The target is a bacterial AAA family ATPase, possibly just one domain of it: MTTSKNLVVGLVGVCTSGKTTLGTRLKAQGYHVRHIAQEHSFVKDMWQRIAKPDMLIFLDVSYEVSKQRRSMDWTQADYNEQQRRLMHAREHADLHIQTDLLNAEEVEAQALAFLKKAGSETE

The starting binder is a nanobody of 116 residues: QLQLVESGGGLVQAGGSLRLSCTASGSVRRVGWFRQGPGKEREFVAYIKWIIGTTYYADSVKGRFTISRDNAKNTLYLQMNSLKSEDTAVYYCAAPSPNPKGFLVWGKGTRVTVSS

A model of the two together, with the target as the first chain:
């Protein structure tokens, strides 16, 4: 039951995608989590070169929902640029969570189900 | 297992109206519409918080589309007015599954074609 918790979990997504909240919740469950600021990087694969996670989770959100989670200074252009910087990570993610309709508990539940399955398969 | 079934798609002239339905086989808390146009990625359209009735819309559909629900029929609606050619898409309803928690359940979609 502890083998999946040896994995280093990387989290990526645009601002407002819920990375920090999910990271805090997974750490409370005993997982090793690395926050990866890929959305701010000019190096397309920084997440792979620097953080080197065993599992990569991409947290996705539509612009419209992200705008409603944040009320100011978050434009379509800002969102598009962050998504562009995330393209490599999105392509290589082991899990993609679409968060538009999910609360933090539900996002955590999906991530935990994935991580438990991954640990089970390595046993 | 939660299941979602869309209906009401079809061919409609630009400027016309159409109402989509999505019937759920069980309780939903948040449920919404997404669409995928030809050669495009799936995009958010609207959602509703079932119990309190709060609604959210994509900017591209505000003022033209209305999301609503009928609790007795366990059915979500999308009233689409003033349709434009760019509204042509397959429309999907989606909701978080209560079991397994956290996973999205998607309908199979209903096609809407807006002719100019």
């Amino acid at each position: 039951m502890t083998t999946s918790k040896n994995l280093v979990v990387g989290l990526v997504g645009v601002c407002t995608s819920g990375k920090t909240t999910l990271g805090t919740r997974l750490k409370a469950q005993g997982y090793h989590v690395r926050h990866i600021a890929q959305e701010h990087s000019f190096v397309k694969d920084m997440w792979q070169r620097i953080a080197k996670p065993d599992m990569l989770i991409f947290l996705d959100v539509s612009y419209e929902v992200s705008k409603q989670r944040r009320s100011m200074d978050w434009t379509q252009a800002d969102y598009n640029e962050q998504q562009r910087r995330l393209m490599h990570a999105r392509e290589h993610a082991d899990l993609h969570i679409q968060t538009d309709l999910l609360n933090a508990e539900e996002v955590e539940a999906q991530a935990l189900a994935f991580l438990k399955k991954a640990g089970s398969e390595t046993e | 297992q939660l299941q979602l079934v869309e209906s009401g798609g079809g061919l409609v002239q630009a400027g016309g109206s159409l109402r989509l339905s999505c019937t759920a086989s069980g309780s939903v808390r948040r449920v919404g519409w997404f669409r995928q146009g030809p050669g495009k990625e799936r995009e958010f359209v609207a959602y509703i918080k079932w119990i309190i009735g709060t609604t959210y819309y994509a900017d591209s559909v505000k003022g033209r589309f209305t999301i609503s629900r009928d609790n007795a029929k366990n059915t979500l609606y999308l009233q689409m007015n003033s349709l434009k050619s760019e509204d042509t898409a397959v429309y999907y309803c989606a909701a978080p599954s209560p079991n397994p928690k956290g996973f999205l359940v998607w309908g199979k979609g209903t096609r809407v074609t807006v002719s100019s």

Residues are numbered sequentially along each chain, without an antibody numbering scheme. The site centres on a target loop carrying Asp100, Leu101 and Leu102. One flanking helix offers Glu64, Val65, Lys67 and Gln68, and another offers Glu105, Glu106, Ala109 and Gln110. All structures and outcomes here are computed predictions, untested by experiment.

## Tyr56Asn and Leu104Ser

The first mutant shrinks two binder residues: Tyr56, which rests against target Gln68, and Leu104, which meets target Leu101 and Leu102. Predicted binding is far weaker than for the starting design, and the model finds no reliable placement. Losing a hydrophobic partner for the leucines is a plausible cause, though the two edits are not separated.

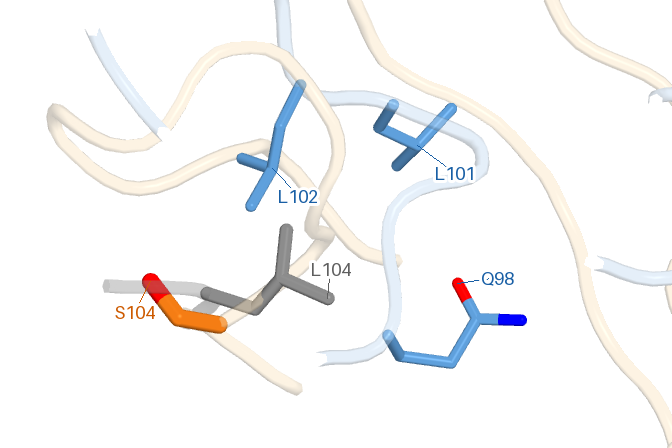
Leu104Ser laid onto the earlier pose, with the old side chain gray, the new one orange, and target Gln98, Leu101 and Leu102 blue. The close-ups each come from a single predicted structure, whose polar contacts are dashed; the text goes by what most predictions agree on, which may be fewer bonds.

## Pro96Leu

Binder Pro96 also sits against target Leu101 and Leu102. With leucine in its place, the modelled interface deteriorates sharply. The pose becomes uncertain, suggesting that a hydrophobic side chain alone cannot replace proline's compact, rigid ring.

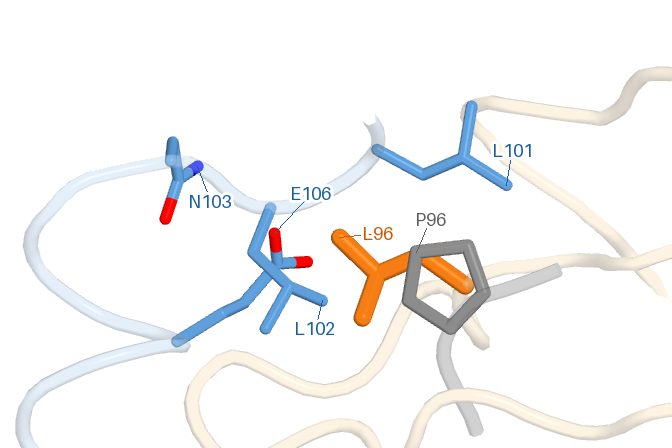
Pro96Leu laid onto the earlier pose, beside target Leu101, Leu102, Asn103 and Glu106.

## Tyr47Trp and Gly102Ala

Binder Tyr47 touches target Leu101, while the backbone of binder Gly102 hydrogen-bonds to target Gln110. Enlarging both makes the nanobody much less likely to bind, by the model. No dependable pose emerges, and either edit could be crowding the interface.

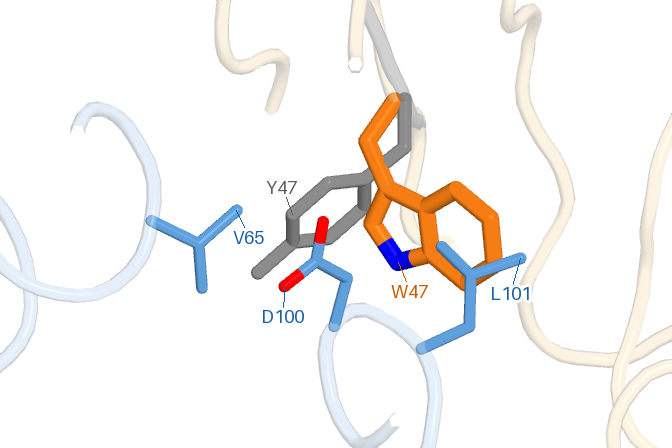
Tyr47Trp laid onto the earlier pose, near target Val65, Asp100 and Leu101.

## Phe103His

Binder Phe103 lies along a target helix at Gln110 and Ala113. Histidine here gives weaker predicted binding. The new contacts are uncertain, but a smaller, more polar ring may cover this surface less well.

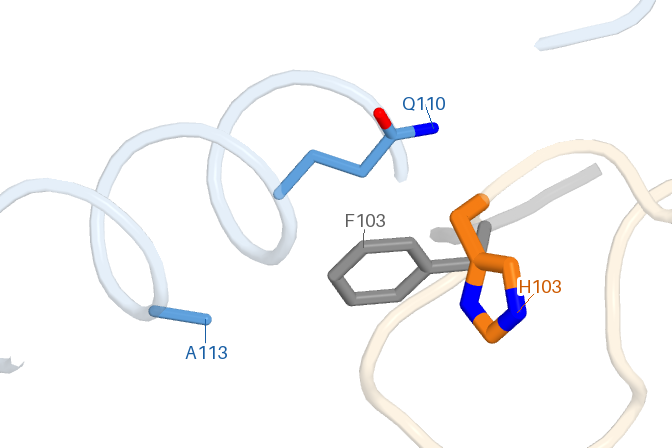
Phe103His with target Gln110 and Ala113.

## Gly102Thr

This mutant changes only binder Gly102, whose backbone bonds to target Gln110. The modelled interface deteriorates greatly, leaving no trustworthy pose. A branched side chain may lack room here, or disfavor a backbone shape that glycine adopts easily.

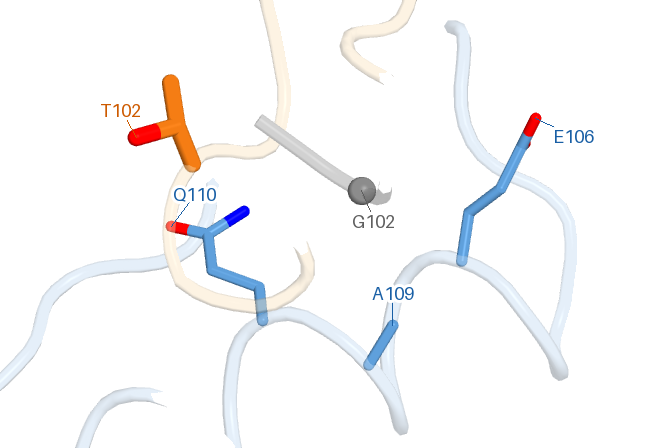
Gly102Thr laid onto the earlier pose, near target Glu106, Ala109 and Gln110.

## Arg29Ser and Lys101Pro

Binder Arg29 forms a salt bridge with target Glu106. Binder Lys101 forms another with target Glu105 and leans on Glu106 and Ala109. Replacing both leaves predicted binding about the same, and the edits are not kept. Ser29 has no lasting contact, while Pro101 still touches target Ala109. These salt bridges seem dispensable, perhaps because water competes for the charges.

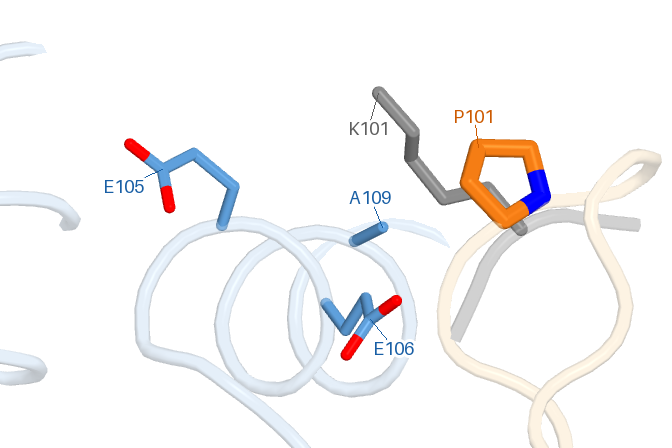
Lys101Pro with target Glu105, Glu106 and Ala109.

## Gly32Met and Tyr56Asn

Binder Gly32 just grazes target Leu101, and binder Tyr56 contacts target Gln68. By the model, this mutant is far less likely to bind. It has no settled placement. Methionine may overfill the space beside the target loop, but Tyr56Asn could also be responsible.

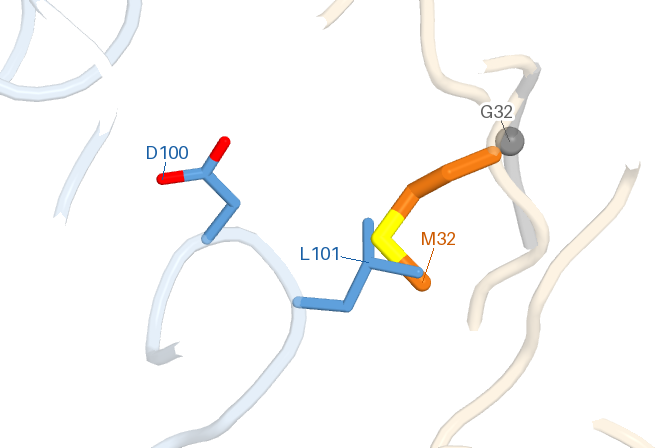
Gly32Met laid onto the earlier pose, beside target Asp100 and Leu101.

## Arg29Val and Gly32Trp

These edits replace the binder arginine paired with target Glu106 and the glycine beside target Leu101. Predicted binding is much weaker, with no convincing pose. Since Arg29 is lost at little cost in an earlier mutant, the bulky tryptophan is the likelier cause, although it is not tested alone.

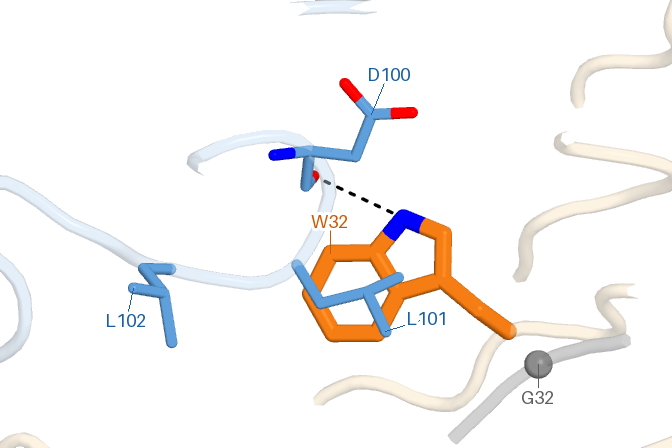
Gly32Trp with target Asp100, Leu101 and Leu102.

## Ile51Ser

Binder Ile51 makes no consistent contact with the target. With serine there, the modelled interface improves, and this mutant replaces the starting sequence as the best design so far.

Ser51 has no regular target partner either, but contacts shift elsewhere. Binder Arg29 and Tyr56 gain hydrogen bonds to the backbones of target Leu101 and Glu64, respectively. Binder Arg30 loses its hydrogen bond to target Leu101 and its salt bridge to Glu106, and binder Glu41 loses its bridge to target Arg90. The effect is probably indirect, and the contacts do not establish its cause.

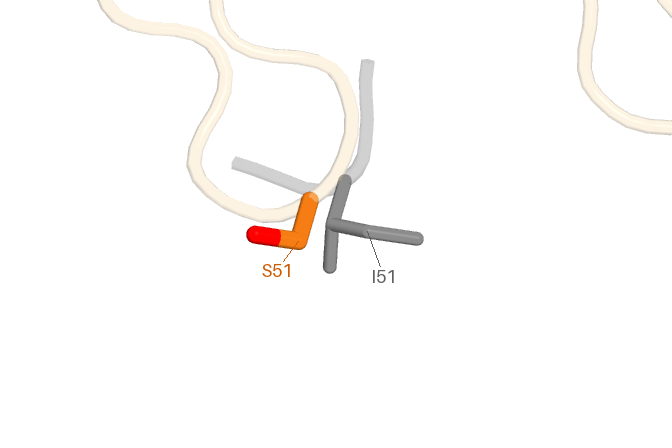
Ile51Ser, with no target residue close enough to draw.

## Pro96Val

In the Ile51Ser design, binder Pro96 nestles against target Leu102 and Glu106. Valine makes predicted binding far weaker, and the model cannot place the binder with confidence. As with leucine, losing the ring may alter the shape of the binder's loop.

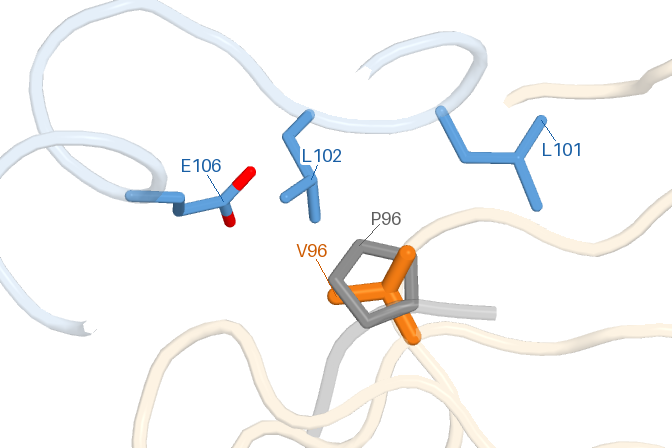
Pro96Val with target Leu101, Leu102 and Glu106.

## Arg30Ile and Asn99Glu

Binder Arg30 now hydrogen-bonds to the backbone of target Asp100 and touches Leu101, while binder Asn99 has no stable target contact. The double mutant is much more likely to bind, by the model. It becomes the best design so far, carrying both edits forward with Ile51Ser.

Ile30 keeps the contact with target Leu101 without the hydrogen bond, and Glu99 finds no steady partner. Isoleucine may suit the hydrophobic leucine better than a flexible, charged arginine does. Glutamate could also act through loop shape or overall charge, so neither edit can claim the gain alone.

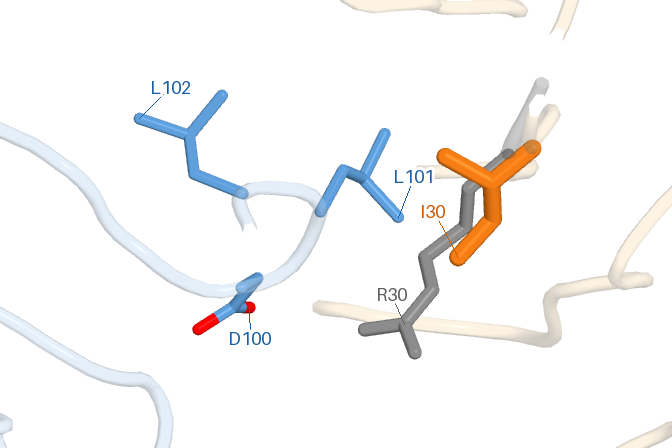
Arg30Ile with target Asp100, Leu101 and Leu102.

## Pro96Val revisited

Binder Pro96 still meets target Leu102 and Glu106 when valine is tried on this background. The modelled interface deteriorates, though less severely than before. This time a pose holds: Val96 touches target Leu101 and Leu102, but neither it nor binder Lys101 stays against target Glu106. Proline seems to position this loop better.

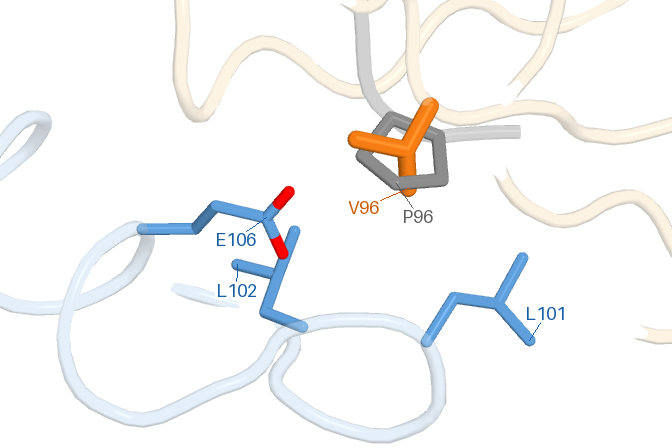
Pro96Val beside target Leu101, Leu102 and Glu106.

## Gly102Arg

Arginine replaces binder Gly102, which contributes a backbone hydrogen bond to target Gln110. Predicted binding weakens. Arg102 retains that bond and reaches target Glu106, and binder Tyr47 settles against target Gln68. However, binder Lys101 loses contact with target Glu106 and Ala109. As with threonine, an added side chain may disturb the loop's fit against the helix.

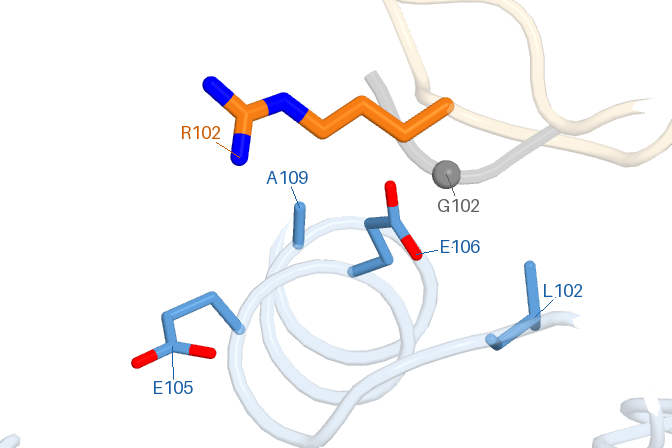
Gly102Arg with target Leu102, Glu105, Glu106 and Ala109.

## Pro96Val and Phe103Leu

Here the binder gives up both the proline against target Leu102 and Glu106 and the phenylalanine against target Gln110. The model rates binding as far less likely and offers no reliable pose. The drop exceeds that for Pro96Val alone on this background, suggesting that leucine is a poor substitute for the aromatic ring, at least in this pairing.

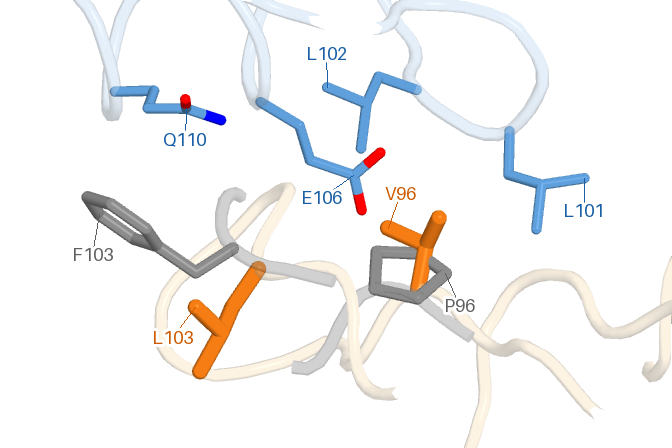
Pro96Val and Phe103Leu laid onto the earlier pose, with target Leu101, Leu102, Glu106 and Gln110.

## Tyr56Val

Binder Tyr56 lies against target Glu64 and Gln68 and hydrogen-bonds to the Glu64 backbone. With valine, predicted binding is essentially unchanged, so tyrosine stays. Val56 touches both residues without the hydrogen bond, which therefore seems optional.

Nearby changes may balance out. Binder Phe44 and Tyr47 pick up target Ser62 and Val65, respectively, while binder Phe34 loses target Asp100 and Tyr47 loses its hydrogen bond to target Gln68. Binder Lys62 also comes near the like charge of target Lys67.

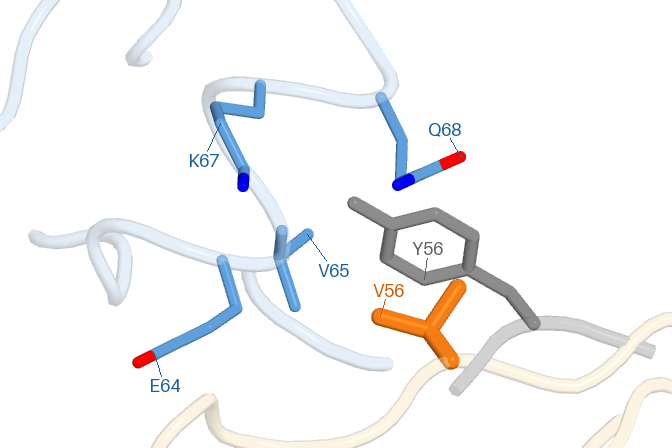
Tyr56Val with target Glu64, Val65, Lys67 and Gln68.

## Ile30Tyr

Binder Ile30 presses against target Leu101. When it becomes tyrosine, the modelled interface deteriorates markedly. Tyr30 still touches that leucine, and binder Pro96 trades target Glu106 for Leu101. The large ring may shift how the binder sits, but these modest changes do not explain so large a loss.

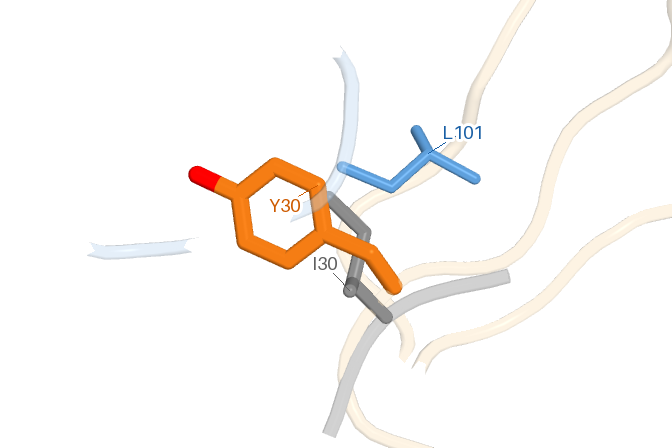
Ile30Tyr with target Leu101.

## Tyr56Leu

Leucine now replaces binder Tyr56, which bonds to the target Glu64 backbone and touches Glu64 and Gln68. The mutant is about as likely to bind, by the model, and is not kept. Leu56 contacts target Val65 and Gln68. Binder Glu41 regains its salt bridge to target Arg90 and binder Phe44 reaches target Ser62, while binder Tyr47 loses its hydrogen bond to target Gln68. As with valine, nonpolar contact appears sufficient at this position.

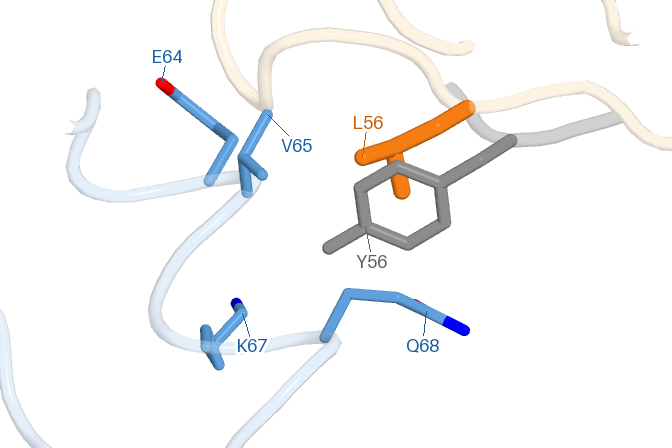
Tyr56Leu with target Glu64, Val65, Lys67 and Gln68.

## What this target wants

The best design overall carries Arg30Ile, Ile51Ser and Asn99Glu, with a confidently modelled interface and much stronger predicted binding than the start: QLQLVESGGGLVQAGGSLRLSCTASGSVRIVGWFRQGPGKEREFVAYIKWSIGTTYYADSVKGRFTISRDNAKNTLYLQMNSLKSEDTAVYYCAAPSPEPKGFLVWGKGTRVTVSS

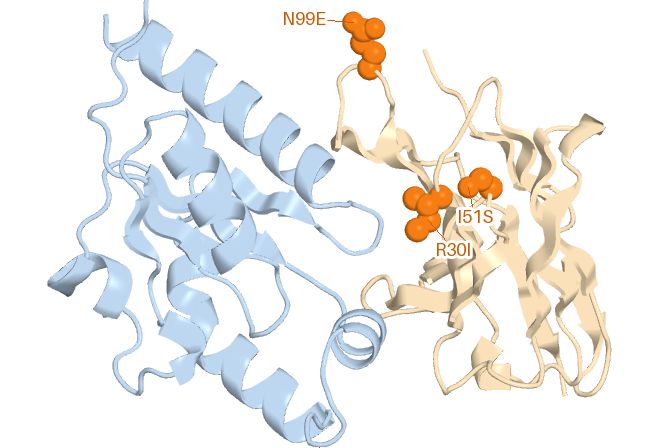
The final complex, with the target pale blue, the binder pale orange, and side chains that differ from the start as orange spheres.

The predictions favor a close hydrophobic fit around target Leu101 and Leu102, supplied by binder Ile30, Phe34, Tyr47, Pro96 and Leu104. The clearest preferences are for proline over valine or leucine at 96, and isoleucine over tyrosine at 30. Bulk at binder position 32, tryptophan at 47 and serine at 104 also look unfavorable, though that evidence comes only from paired edits.

Against the target helix bearing Gln110, the model prefers binder Gly102 to threonine or arginine, and the nonpolar aromatic ring of Phe103 to histidine. At the helix bearing target Glu64 and Gln68, binder position 56 is more forgiving: tyrosine, valine and leucine fare alike, whereas asparagine appears only in double mutants with much weaker predicted binding.

Finally, the predictions favor binder Ser51, and Glu99 together with Ile30, although neither Ser51 nor Glu99 holds a target contact. Several salt bridges come and go with no evident penalty, so the priority they suggest is to preserve the fit around the target's leucines and avoid crowding or reshaping the binder loop that covers them.